# Tuning a nanobody against a TetR/AcrR family regulator

Our target is a TetR/AcrR family transcriptional regulator from Pseudomonadaceae: MGFTQSASHDAMPDVRRDNSSASRFERNREKALELFACKGFGQVSLRELATHLGLAAGSLYHHCSSKEELLFEFIEEYYEGLLAVSSRSNPRKPCIERLHELVTALIELHRARPLHFRLAMQERHCLTPAHQLRIDELELRCQEYWLRDVGLAAEPSSARRKAAGDALSGIFQQIPNWLEHSGLPNAERSAFLESLILGAVSQLISFLKSSSPVPKQGNSHAPVLRSAS

Our starting nanobody, numbered sequentially, is: QVQLQESGGGLVQAGGSLRLSCAASGRTLSIPIMGWFRQAPGKEREFVAAIPAYSDNTNYADSVKGRFTISRDNAKNTVYLQMNSLKPEDTAVYYCAAESVTYRGDEFVYWGQGTQVTVSS

Predicted structure:
């Protein structure tokens, strides 16, 4: 065993379940996620939140510094999920295969974690400026992986890379809406989304490659007026 | 942050099968990959198998290829190791492990307590 395997490693206690406030907080985090996503962050009081976490209201501060800090943790978890999906593509595979795997993984993430996604989309504006910057950093890290997977990491224009990354973010944010609105069987819905997303990304790649700037030469070739044309 | 709990170990005859489970809890969205390691008495811990959270690009140690299968159920935050055609050499404590995106390296940073697998001849 190389590392401590859990918080309780050295204690090796009896199997009896710990009912401390820390343990209740962890068991009940999903209830708090649901509460924020369904009721709206601004509509949830500290007392209501503590009740859903199985805590006395005063005990909440032992686990998080504010209601907003818990919101940040849920939104951060969503972007960590995006990063987990994005950061483990197999770089030895062709770009088109990596893109297909990325799209498939994104669909699975959003199907498995709809409440995290809903909260990230609906309540991100409630974060402090410092927390917003942290989320922006995570999103940019995801975009770096996405641009690599679609073959745009070598694009020399930082403005074009940023624009492409932001466009991919926008496309990916629509995945849960597509998954919810179709009357098609699940397998057919996935195929439609994959085809649409792959088509959009492939066209963007083609557009950017066809409009790449011509490299500057080492000398000026500015022919003045020519009679021979 | 992330807790890992193994189950399914035990005693089995050579040629038999076991299925190990590892349930993850806590901040499981930060986990890009989970895997299994094992440690026999007097030996260093060795890699067995790994599976990414959102793809099927599995990896296996050469010593277990064709006999062991790793799989996942993301709805339950659980990873499985199906061990077939077990040999006495497979006797070890099996550890579940997970990476975290909070670390930039490709390093398993969360570990379970381990489950004993004993294969008798």
């Amino acid at each position: 065993m190389g590392f401590t395997q859990s918080a309780s490693h050295d204690a090796m206690p009896d199997v009896r379940r710990d009912n401390s406030s820390a343990s209740r907080f962890e068991r009940n985090r999903e209830k708090a996620l649901e509460l924020f996503a369904c009721k709206g962050f601004g509509q949830v009081s500290l007392r209501e939140l503590a009740t859903h976490l199985g805590l006395a209201a005063g005990s909440l501060y032992h686990h998080c510094s504010s209601k907003e800090e818990l919101l940040f943790e849920f939104i951060e978890e969503y972007y960590e999920g995006l990063l987990a999906v994005s950061s483990r593509s197999n770089p030895r595979k062709p770009c088109i295969e990596r893109l297909h795997e990325l799209v498939t993984a994104l669909i699975e993430l959003h199907r498995a974690r709809p409440l995290h996604f809903r909260l990230a989309m609906q309540e991100r504006h409630c974060l402090t400026p410092a927390h917003q910057l942290r989320i922006d950093e995570l999103e940019l890290r995801c975009q770096e992986y996405w641009l690599r997977d679609v073959g745009l990491a070598a694009e020399p224009s930082s403005a074009r890379r940023k624009a492409a990354g932001d466009a991919l973010s926008g496309i990916f944010q629509q995945i849960p809406n597509w998954l919810e609105h179709s009357g098609l069987p699940n397998a057919e819905r996935s195929a439609f989304l994959e085809s649409l997303i792959l088509g959009a990304v492939s066209q963007l790649i083609s557009f950017l490659k066809s409009s790449s700037p011509v490299p500057k030469q080492g000398n000026s070739h500015a022919p003045v007026l020519r009679s021979a044309s | 942050q992330v807790q890992l709990q193994e189950s399914g170990g035990g005693l089995v005859q050579a040629g038999g099968s076991l299925r190990l489970s590892c349930a993850a809890s806590g901040r499981t969205l930060s986990i890009p990959i989970m895997g299994w390691f094992r440690q026999a008495p007097g030996k260093e811990r060795e890699f067995v198998a790994a599976i990414p959270a959102y793809s099927d690009n599995t990896n296996y140690a050469d010593s277990v290829k064709g006999r062991f299968t790793i799989s996942r159920d993301n709805a339950k935050n659980t990873v499985y190791l199906q061990m077939n055609s077990l040999k006495p050499e497979d006797t070890a404590v099996y550890y579940c492990a997970a990476e975290s995106v909070t670390y930039r390296g490709d390093e398993f940073v969360y570990w379970g307590q381990g489950t004993q697998v004993t294969v008798s001849s």

Every structure and binding effect here is computed, not measured in a laboratory.

## 1. p.Thr102Arg

In the p.Thr102Arg variant, predicted recognition of the target improves over the start. In the binder's CDR3, threonine only grazes target Glu80. Arginine, longer and positively charged, lies against it and forms salt bridges with both Glu76 and Glu80, which probably explains the gain. The pose shifts, and binder Thr28 gains a hydrogen bond to target Arg113. This becomes our baseline.

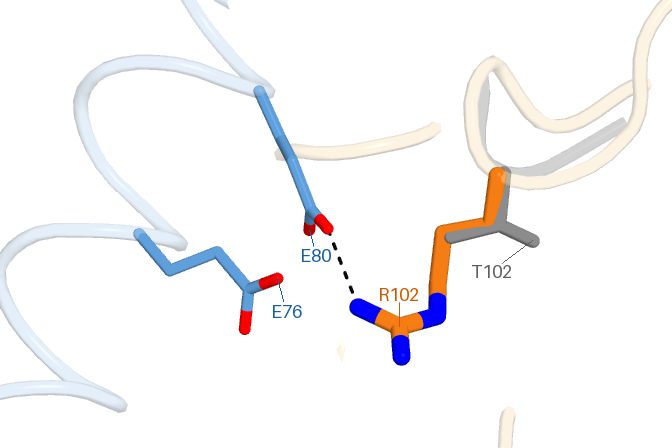
Here is p.Thr102Arg, old side chain gray and new orange, with target Glu76 and Glu80 in blue. The close-ups each come from a single predicted structure, whose polar contacts are dashed; the discussion ignores those that don't recur across predictions.

## 2. p.Pro52Leu/p.Ser55Leu/p.Glu99Arg

The bottom line on p.Pro52Leu/p.Ser55Leu/p.Glu99Arg is far poorer predicted binding. In the baseline, neither CDR2 residue touches the target steadily, while CDR3's Glu99 pairs with target Arg88. Charge reversal is a suspect, but with three mutations and no reliable pose, we cannot assign blame.

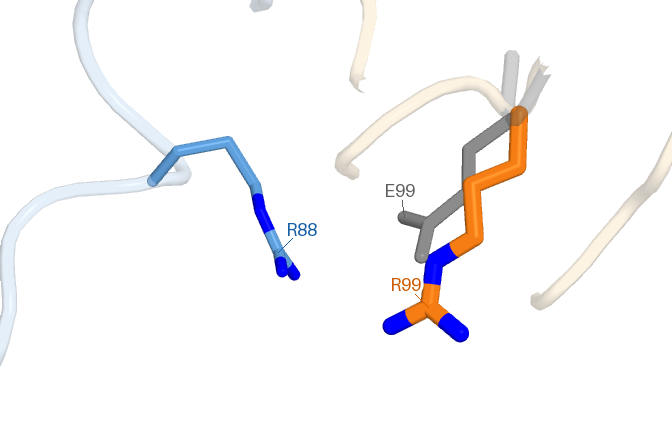
We see p.Glu99Arg laid onto the earlier pose, beside target Arg88.

## 3. p.Glu99Arg

Modelling places p.Glu99Arg alone below the baseline. The salt bridge to target Arg88 disappears, and the new arginine, plausibly repelled, finds no steady partner. Binder Pro32 also leaves Arg88, and binder Thr28 loses its bond to target Arg113.

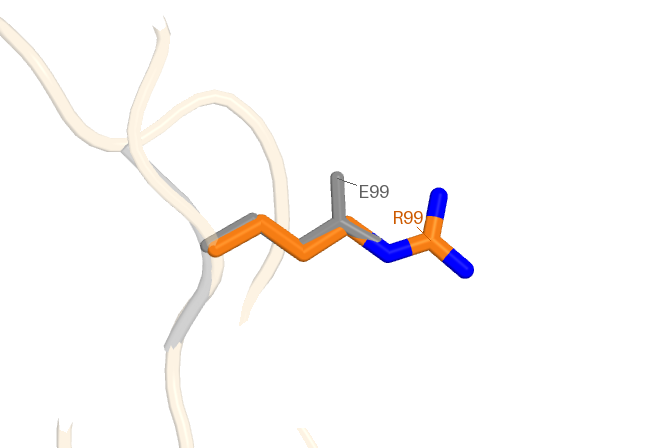
For p.Glu99Arg, the old binder is laid onto the new pose, with no target residue near enough to draw.

## 4. p.Leu29Phe

What p.Leu29Phe does to predicted binding is essentially nothing. This CDR1 leucine nestles against target Glu77, Gly81, Arg113 and His116; phenylalanine keeps only Glu77 and Arg113. Binder Arg27 trades salt bridges with target Glu76 and Glu80 for one with Glu73, so rearrangement may compensate. We keep leucine.

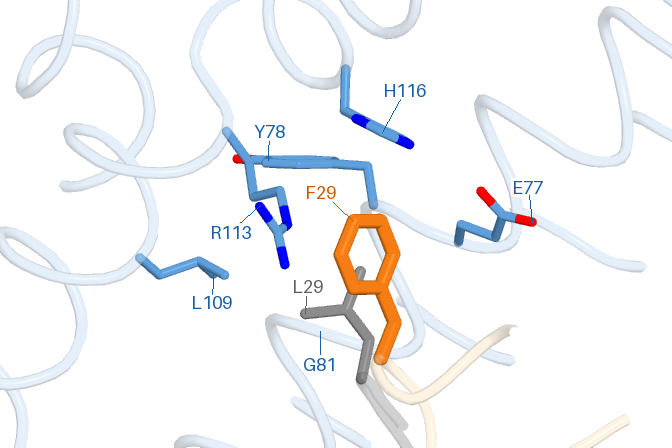
Target Glu77, Gly81, Arg113 and His116 surround p.Leu29Phe.

## 5. p.Pro52Leu/p.Ser55Leu/p.Asn57Asp

With p.Pro52Leu/p.Ser55Leu/p.Asn57Asp, predicted recognition is much poorer than the baseline's. Binder Asn57 hydrogen-bonds to target Lys93 beforehand; afterwards, no dependable pose emerges. Both variants carrying these two CDR2 leucines fare badly, which casts suspicion on them, though neither is tested alone.

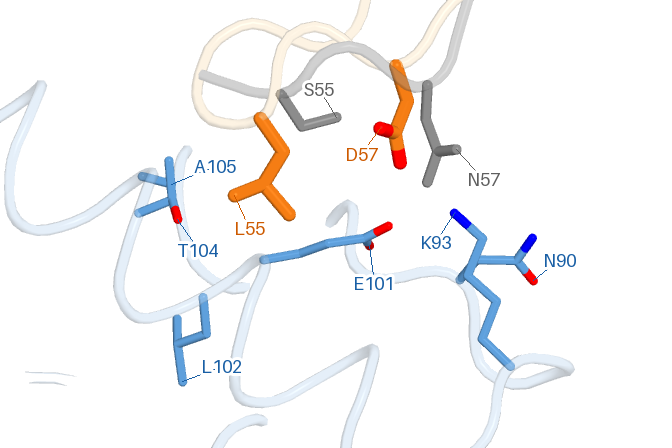
Here p.Asn57Asp/p.Ser55Leu is laid onto the earlier pose, near target Lys93, Glu101 and Ala105.

## 6. p.Glu99Gly

For p.Glu99Gly, the verdict is poorer predicted binding. Glycine has no side chain to offer target Arg88. Binder Glu107 picks up a salt bridge there, apparently without making up the loss. Meanwhile, binder Arg102 approaches the like charge of target Arg134, and framework Asn77 loses its bond to target Arg113.

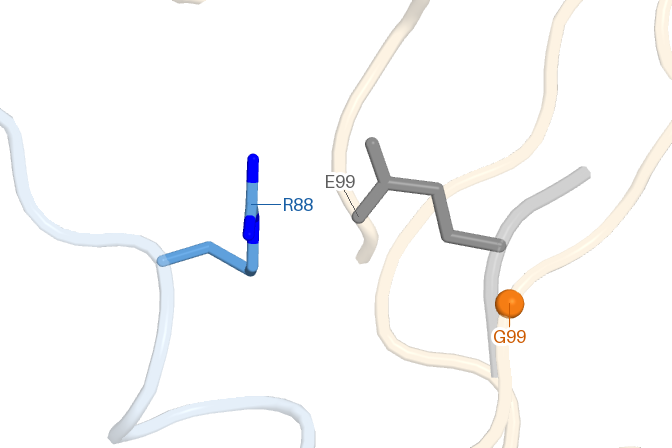
Target Arg88 appears beside p.Glu99Gly.

## 7. p.Pro32Lys

The prediction puts p.Pro32Lys below the baseline. Either residue at this CDR1 position rests against target Ala84 and Arg88, so the contacts don't explain the drop. A positive charge beside Arg88 may be unwelcome.

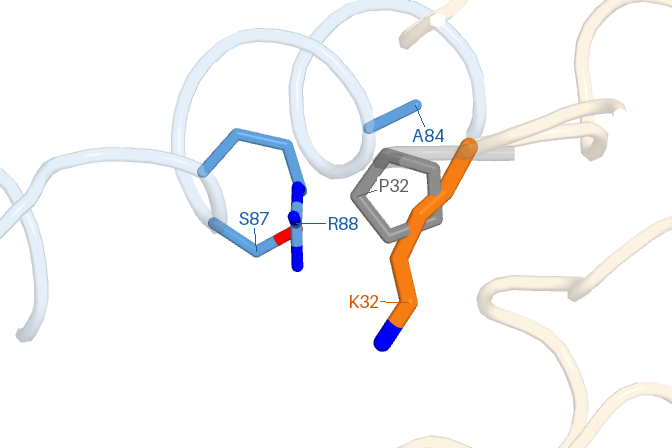
We see p.Pro32Lys with target Ala84, Ser87 and Arg88.

## 8. p.Asn57Lys

What p.Asn57Lys does to expected binding is reduce it. The hydrogen bond to target Lys93 gives way to a glancing contact with target Asn90, perhaps because the two lysines repel. Binder Ile33 also comes off target Arg88.

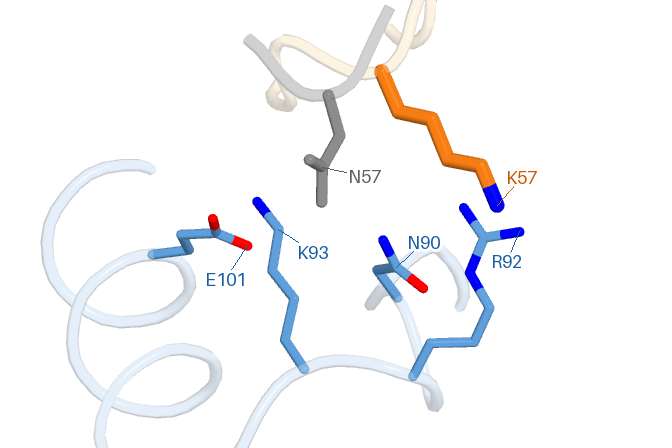
Target Asn90, Lys93 and Glu101 accompany p.Asn57Lys.

## 9. p.Val101Trp

In the p.Val101Trp variant, modelled recognition is far poorer. This CDR3 valine sits against Glu80, Leu83 and Ala84 on a target helix. Tryptophan gives up Ala84 and reaches target Arg141, while binder Leu29 leaves target Gly81 for other contacts. The large ring probably forces a less favorable seating.

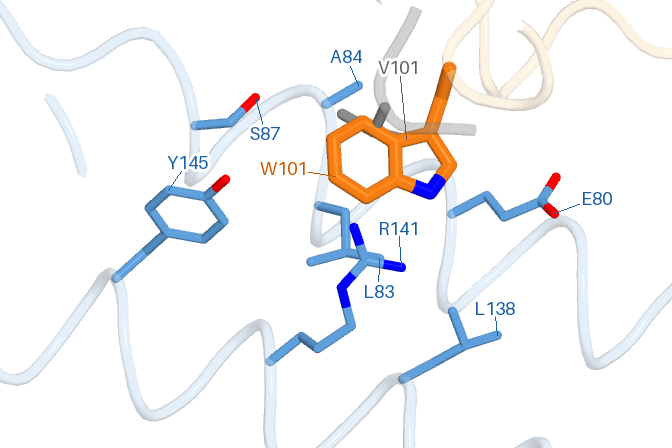
Here is p.Val101Trp among target Glu80, Leu83, Ala84 and Arg141.

## 10. p.Thr28Ser/p.Pro32Val/p.Arg104Leu

The upshot of p.Thr28Ser/p.Pro32Val/p.Arg104Leu is much weaker predicted binding. Serine keeps the bond to target Arg113 and adds a backbone bond to Glu77. Valine retains proline's partners, target Ala84 and Arg88. Leucine removes a positive charge near target Arg141 but only skims the surface. These contacts look harmless and leave the loss unexplained.

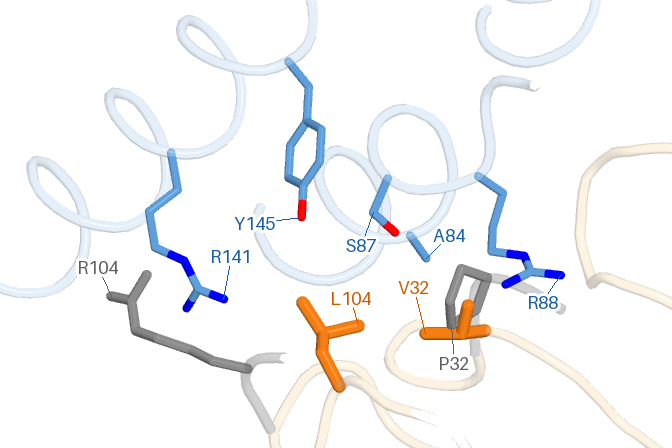
Target Ala84, Arg88 and Arg141 appear with p.Pro32Val/p.Arg104Leu.

## 11. p.Pro32Gly/p.Ile33Leu/p.Tyr54Trp

Modelling places p.Pro32Gly/p.Ile33Leu/p.Tyr54Trp above the baseline. Glycine replaces proline's packing with a backbone hydrogen bond to target Arg88, and leucine leans on that arginine as isoleucine does. In CDR2, tryptophan keeps target Val85, Glu108 and Leu109, exchanging Ala105 for Ala84 and Ala112.

As the pose shifts, binder Thr28 lets go of target Arg113, but the backbones of binder Thr28 and Leu29 bond to target Glu77, and Leu29 also bonds to the backbone of target Gly81. We cannot divide the credit from this variant. All three mutations enter the new baseline.

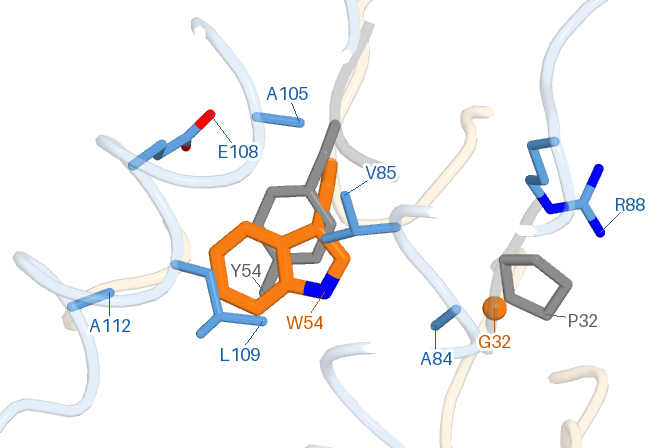
We see p.Tyr54Trp/p.Pro32Gly with target Ala84, Val85, Arg88, Leu109 and Ala112.

## 12. p.Trp54Tyr

What p.Trp54Tyr does to predicted binding is reduce it sharply. Tyrosine returns to target Ala105, abandoning Ala84 and Ala112, and CDR1's backbone bonds to target Glu77 and Gly81 vanish. So tryptophan matters in this background. Its broader ring probably fits the largely hydrophobic patch better and helps seat CDR1.

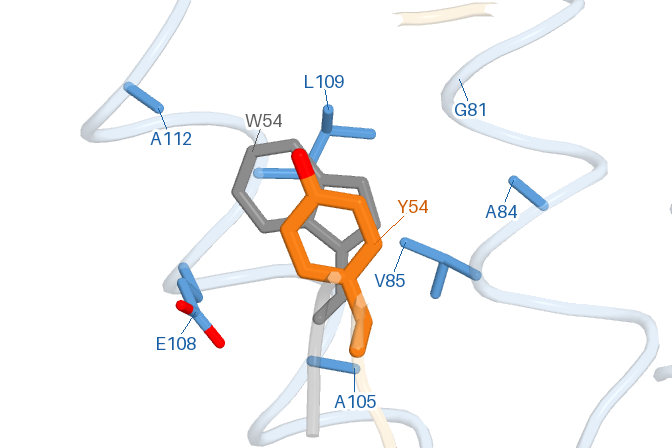
Target Ala84, Val85, Ala105, Leu109 and Ala112 surround p.Trp54Tyr.

## 13. p.Leu29Phe

With p.Leu29Phe on this baseline, predicted recognition is far poorer. Phenylalanine reaches target Tyr78 but loses Leu109 and the backbone bonds to Glu77 and Gly81. Binder Thr28 loses its backbone bond too. Remember that this mutation is neutral in variant 4: the newly anchored loop seems to have more to lose.

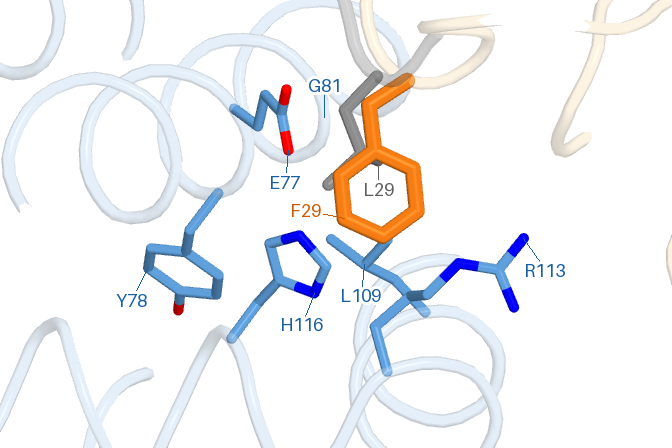
Here is p.Leu29Phe beside target Glu77, Tyr78, Gly81 and Leu109.

## 14. p.Glu99Gln

The bottom line on p.Glu99Gln is about the same predicted binding. A hydrogen bond replaces the salt bridge with target Arg88. Given the earlier losses with arginine and glycine, a polar partner for Arg88 appears more important than negative charge. We keep glutamate.

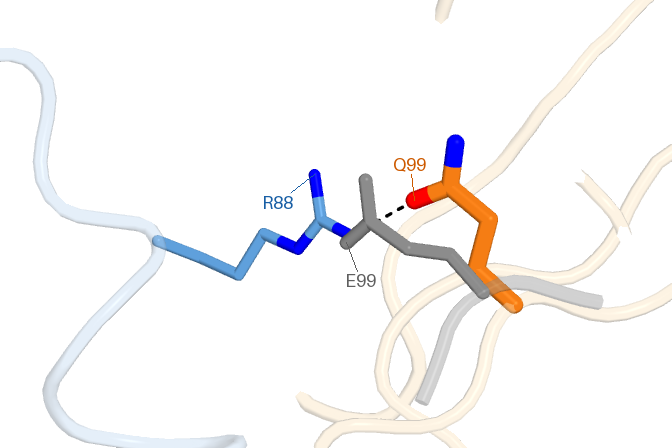
Target Arg88 is drawn with p.Glu99Gln.

## 15. p.Gly32Pro/p.Asn57Asp/p.Arg102Leu

The prediction puts p.Gly32Pro/p.Asn57Asp/p.Arg102Leu far below the baseline. Proline trades the backbone bond to target Arg88 for packing. Aspartate turns faint contacts into a salt bridge with target Lys93, but sits near the like charge of Glu101. Leucine still touches target Glu80 yet forfeits both of arginine's salt bridges. Any of these could contribute.

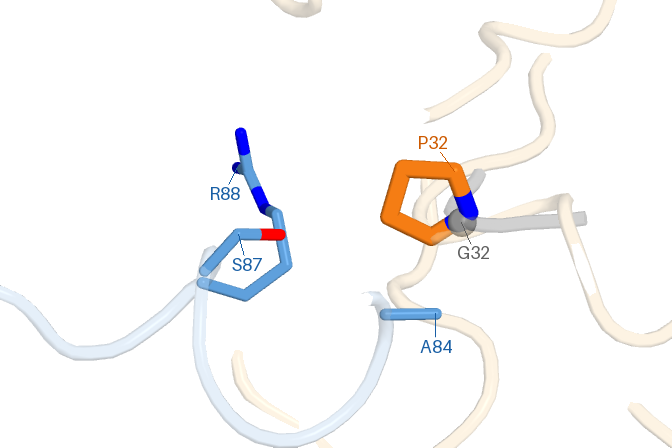
We see p.Gly32Pro with target Ala84, Ser87 and Arg88.

## 16. p.Leu29Phe/p.Trp54Tyr/p.Arg102Thr

What p.Leu29Phe/p.Trp54Tyr/p.Arg102Thr does to expected binding is weaken it greatly. There is no trustworthy pose to inspect. Still, the first two mutations each hurt this baseline alone, and the third removes the arginine that pairs with target Glu76 and Glu80.

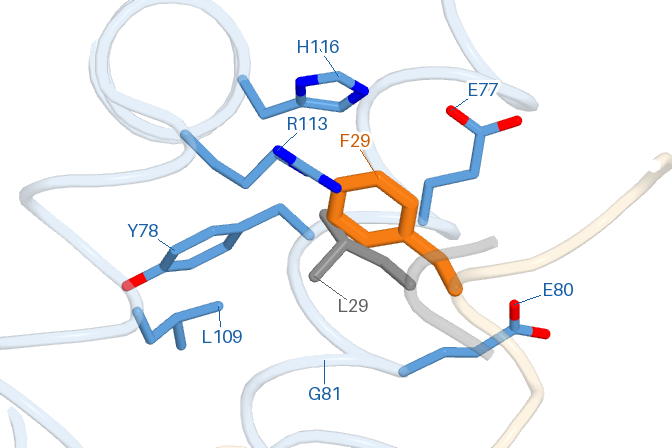
Target Glu77, Gly81, Leu109 and Arg113 accompany p.Leu29Phe.

## 17. p.Leu29Phe/p.Trp54Tyr/p.Asp106Glu

In the p.Leu29Phe/p.Trp54Tyr/p.Asp106Glu variant, predicted recognition is poorer than the baseline's. Phenylalanine again loses the backbone bonds to target Glu77 and Gly81, and tyrosine loses target Glu108, Leu109 and Ala112. In CDR3, where aspartate has no steady partner, the longer glutamate forms a salt bridge with target Arg88. That may soften the damage, though no variant isolates it.

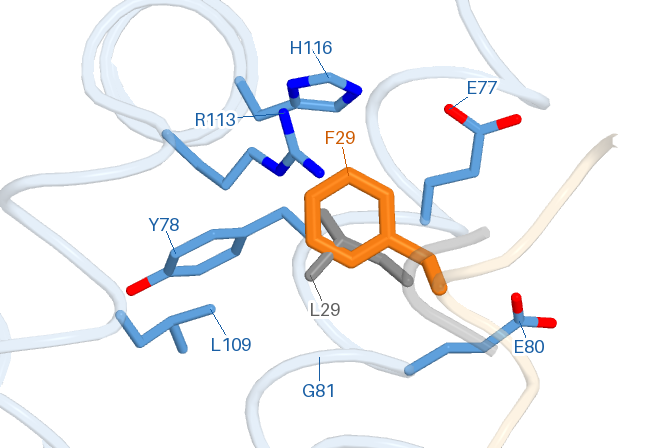
Here is p.Leu29Phe with target Glu77, Gly81, Arg113 and His116.

## What this target wants

Our best design is variant 11, carrying p.Pro32Gly/p.Ile33Leu/p.Tyr54Trp/p.Thr102Arg. Its interface is confidently modelled, and it is predicted to bind far better than the start.

Its sequence is: QVQLQESGGGLVQAGGSLRLSCAASGRTLSIGLMGWFRQAPGKEREFVAAIPAWSDNTNYADSVKGRFTISRDNAKNTVYLQMNSLKPEDTAVYYCAAESVRYRGDEFVYWGQGTQVTVSS

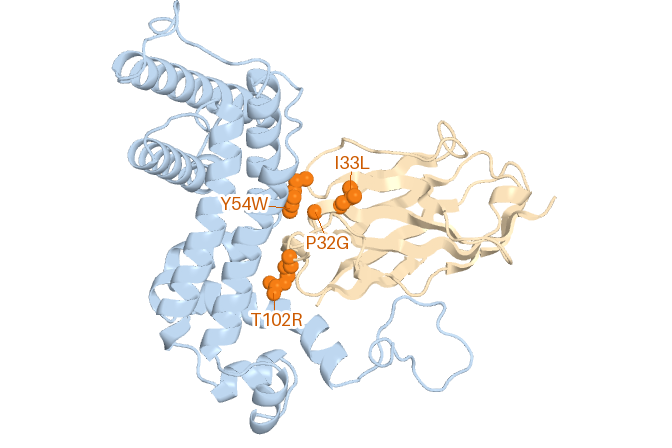
The final complex shows the target in pale blue, the binder in pale orange and the changed side chains as orange spheres.

The predictions favor three binder anchors: a long, positive Arg102 facing target Glu76 and Glu80; a broad, aromatic Trp54 across target Ala84, Val85, Leu109 and Ala112; and an aliphatic Leu29 whose backbone meets target Glu77 and Gly81. They also favor glutamate or glutamine at binder position 99 for target Arg88, and compact valine at position 101. Binder Gly32 and Leu33 accompany the gain, though their separate contributions are unknown.

On the binder, the predictions discourage positive side chains at positions 32, 57 and 99, glycine at 99, tryptophan at 101, and possibly the leucine pair at 52 and 55. Once CDR1's backbone is seated against the target helix, they also argue against phenylalanine at 29 and tyrosine at 54.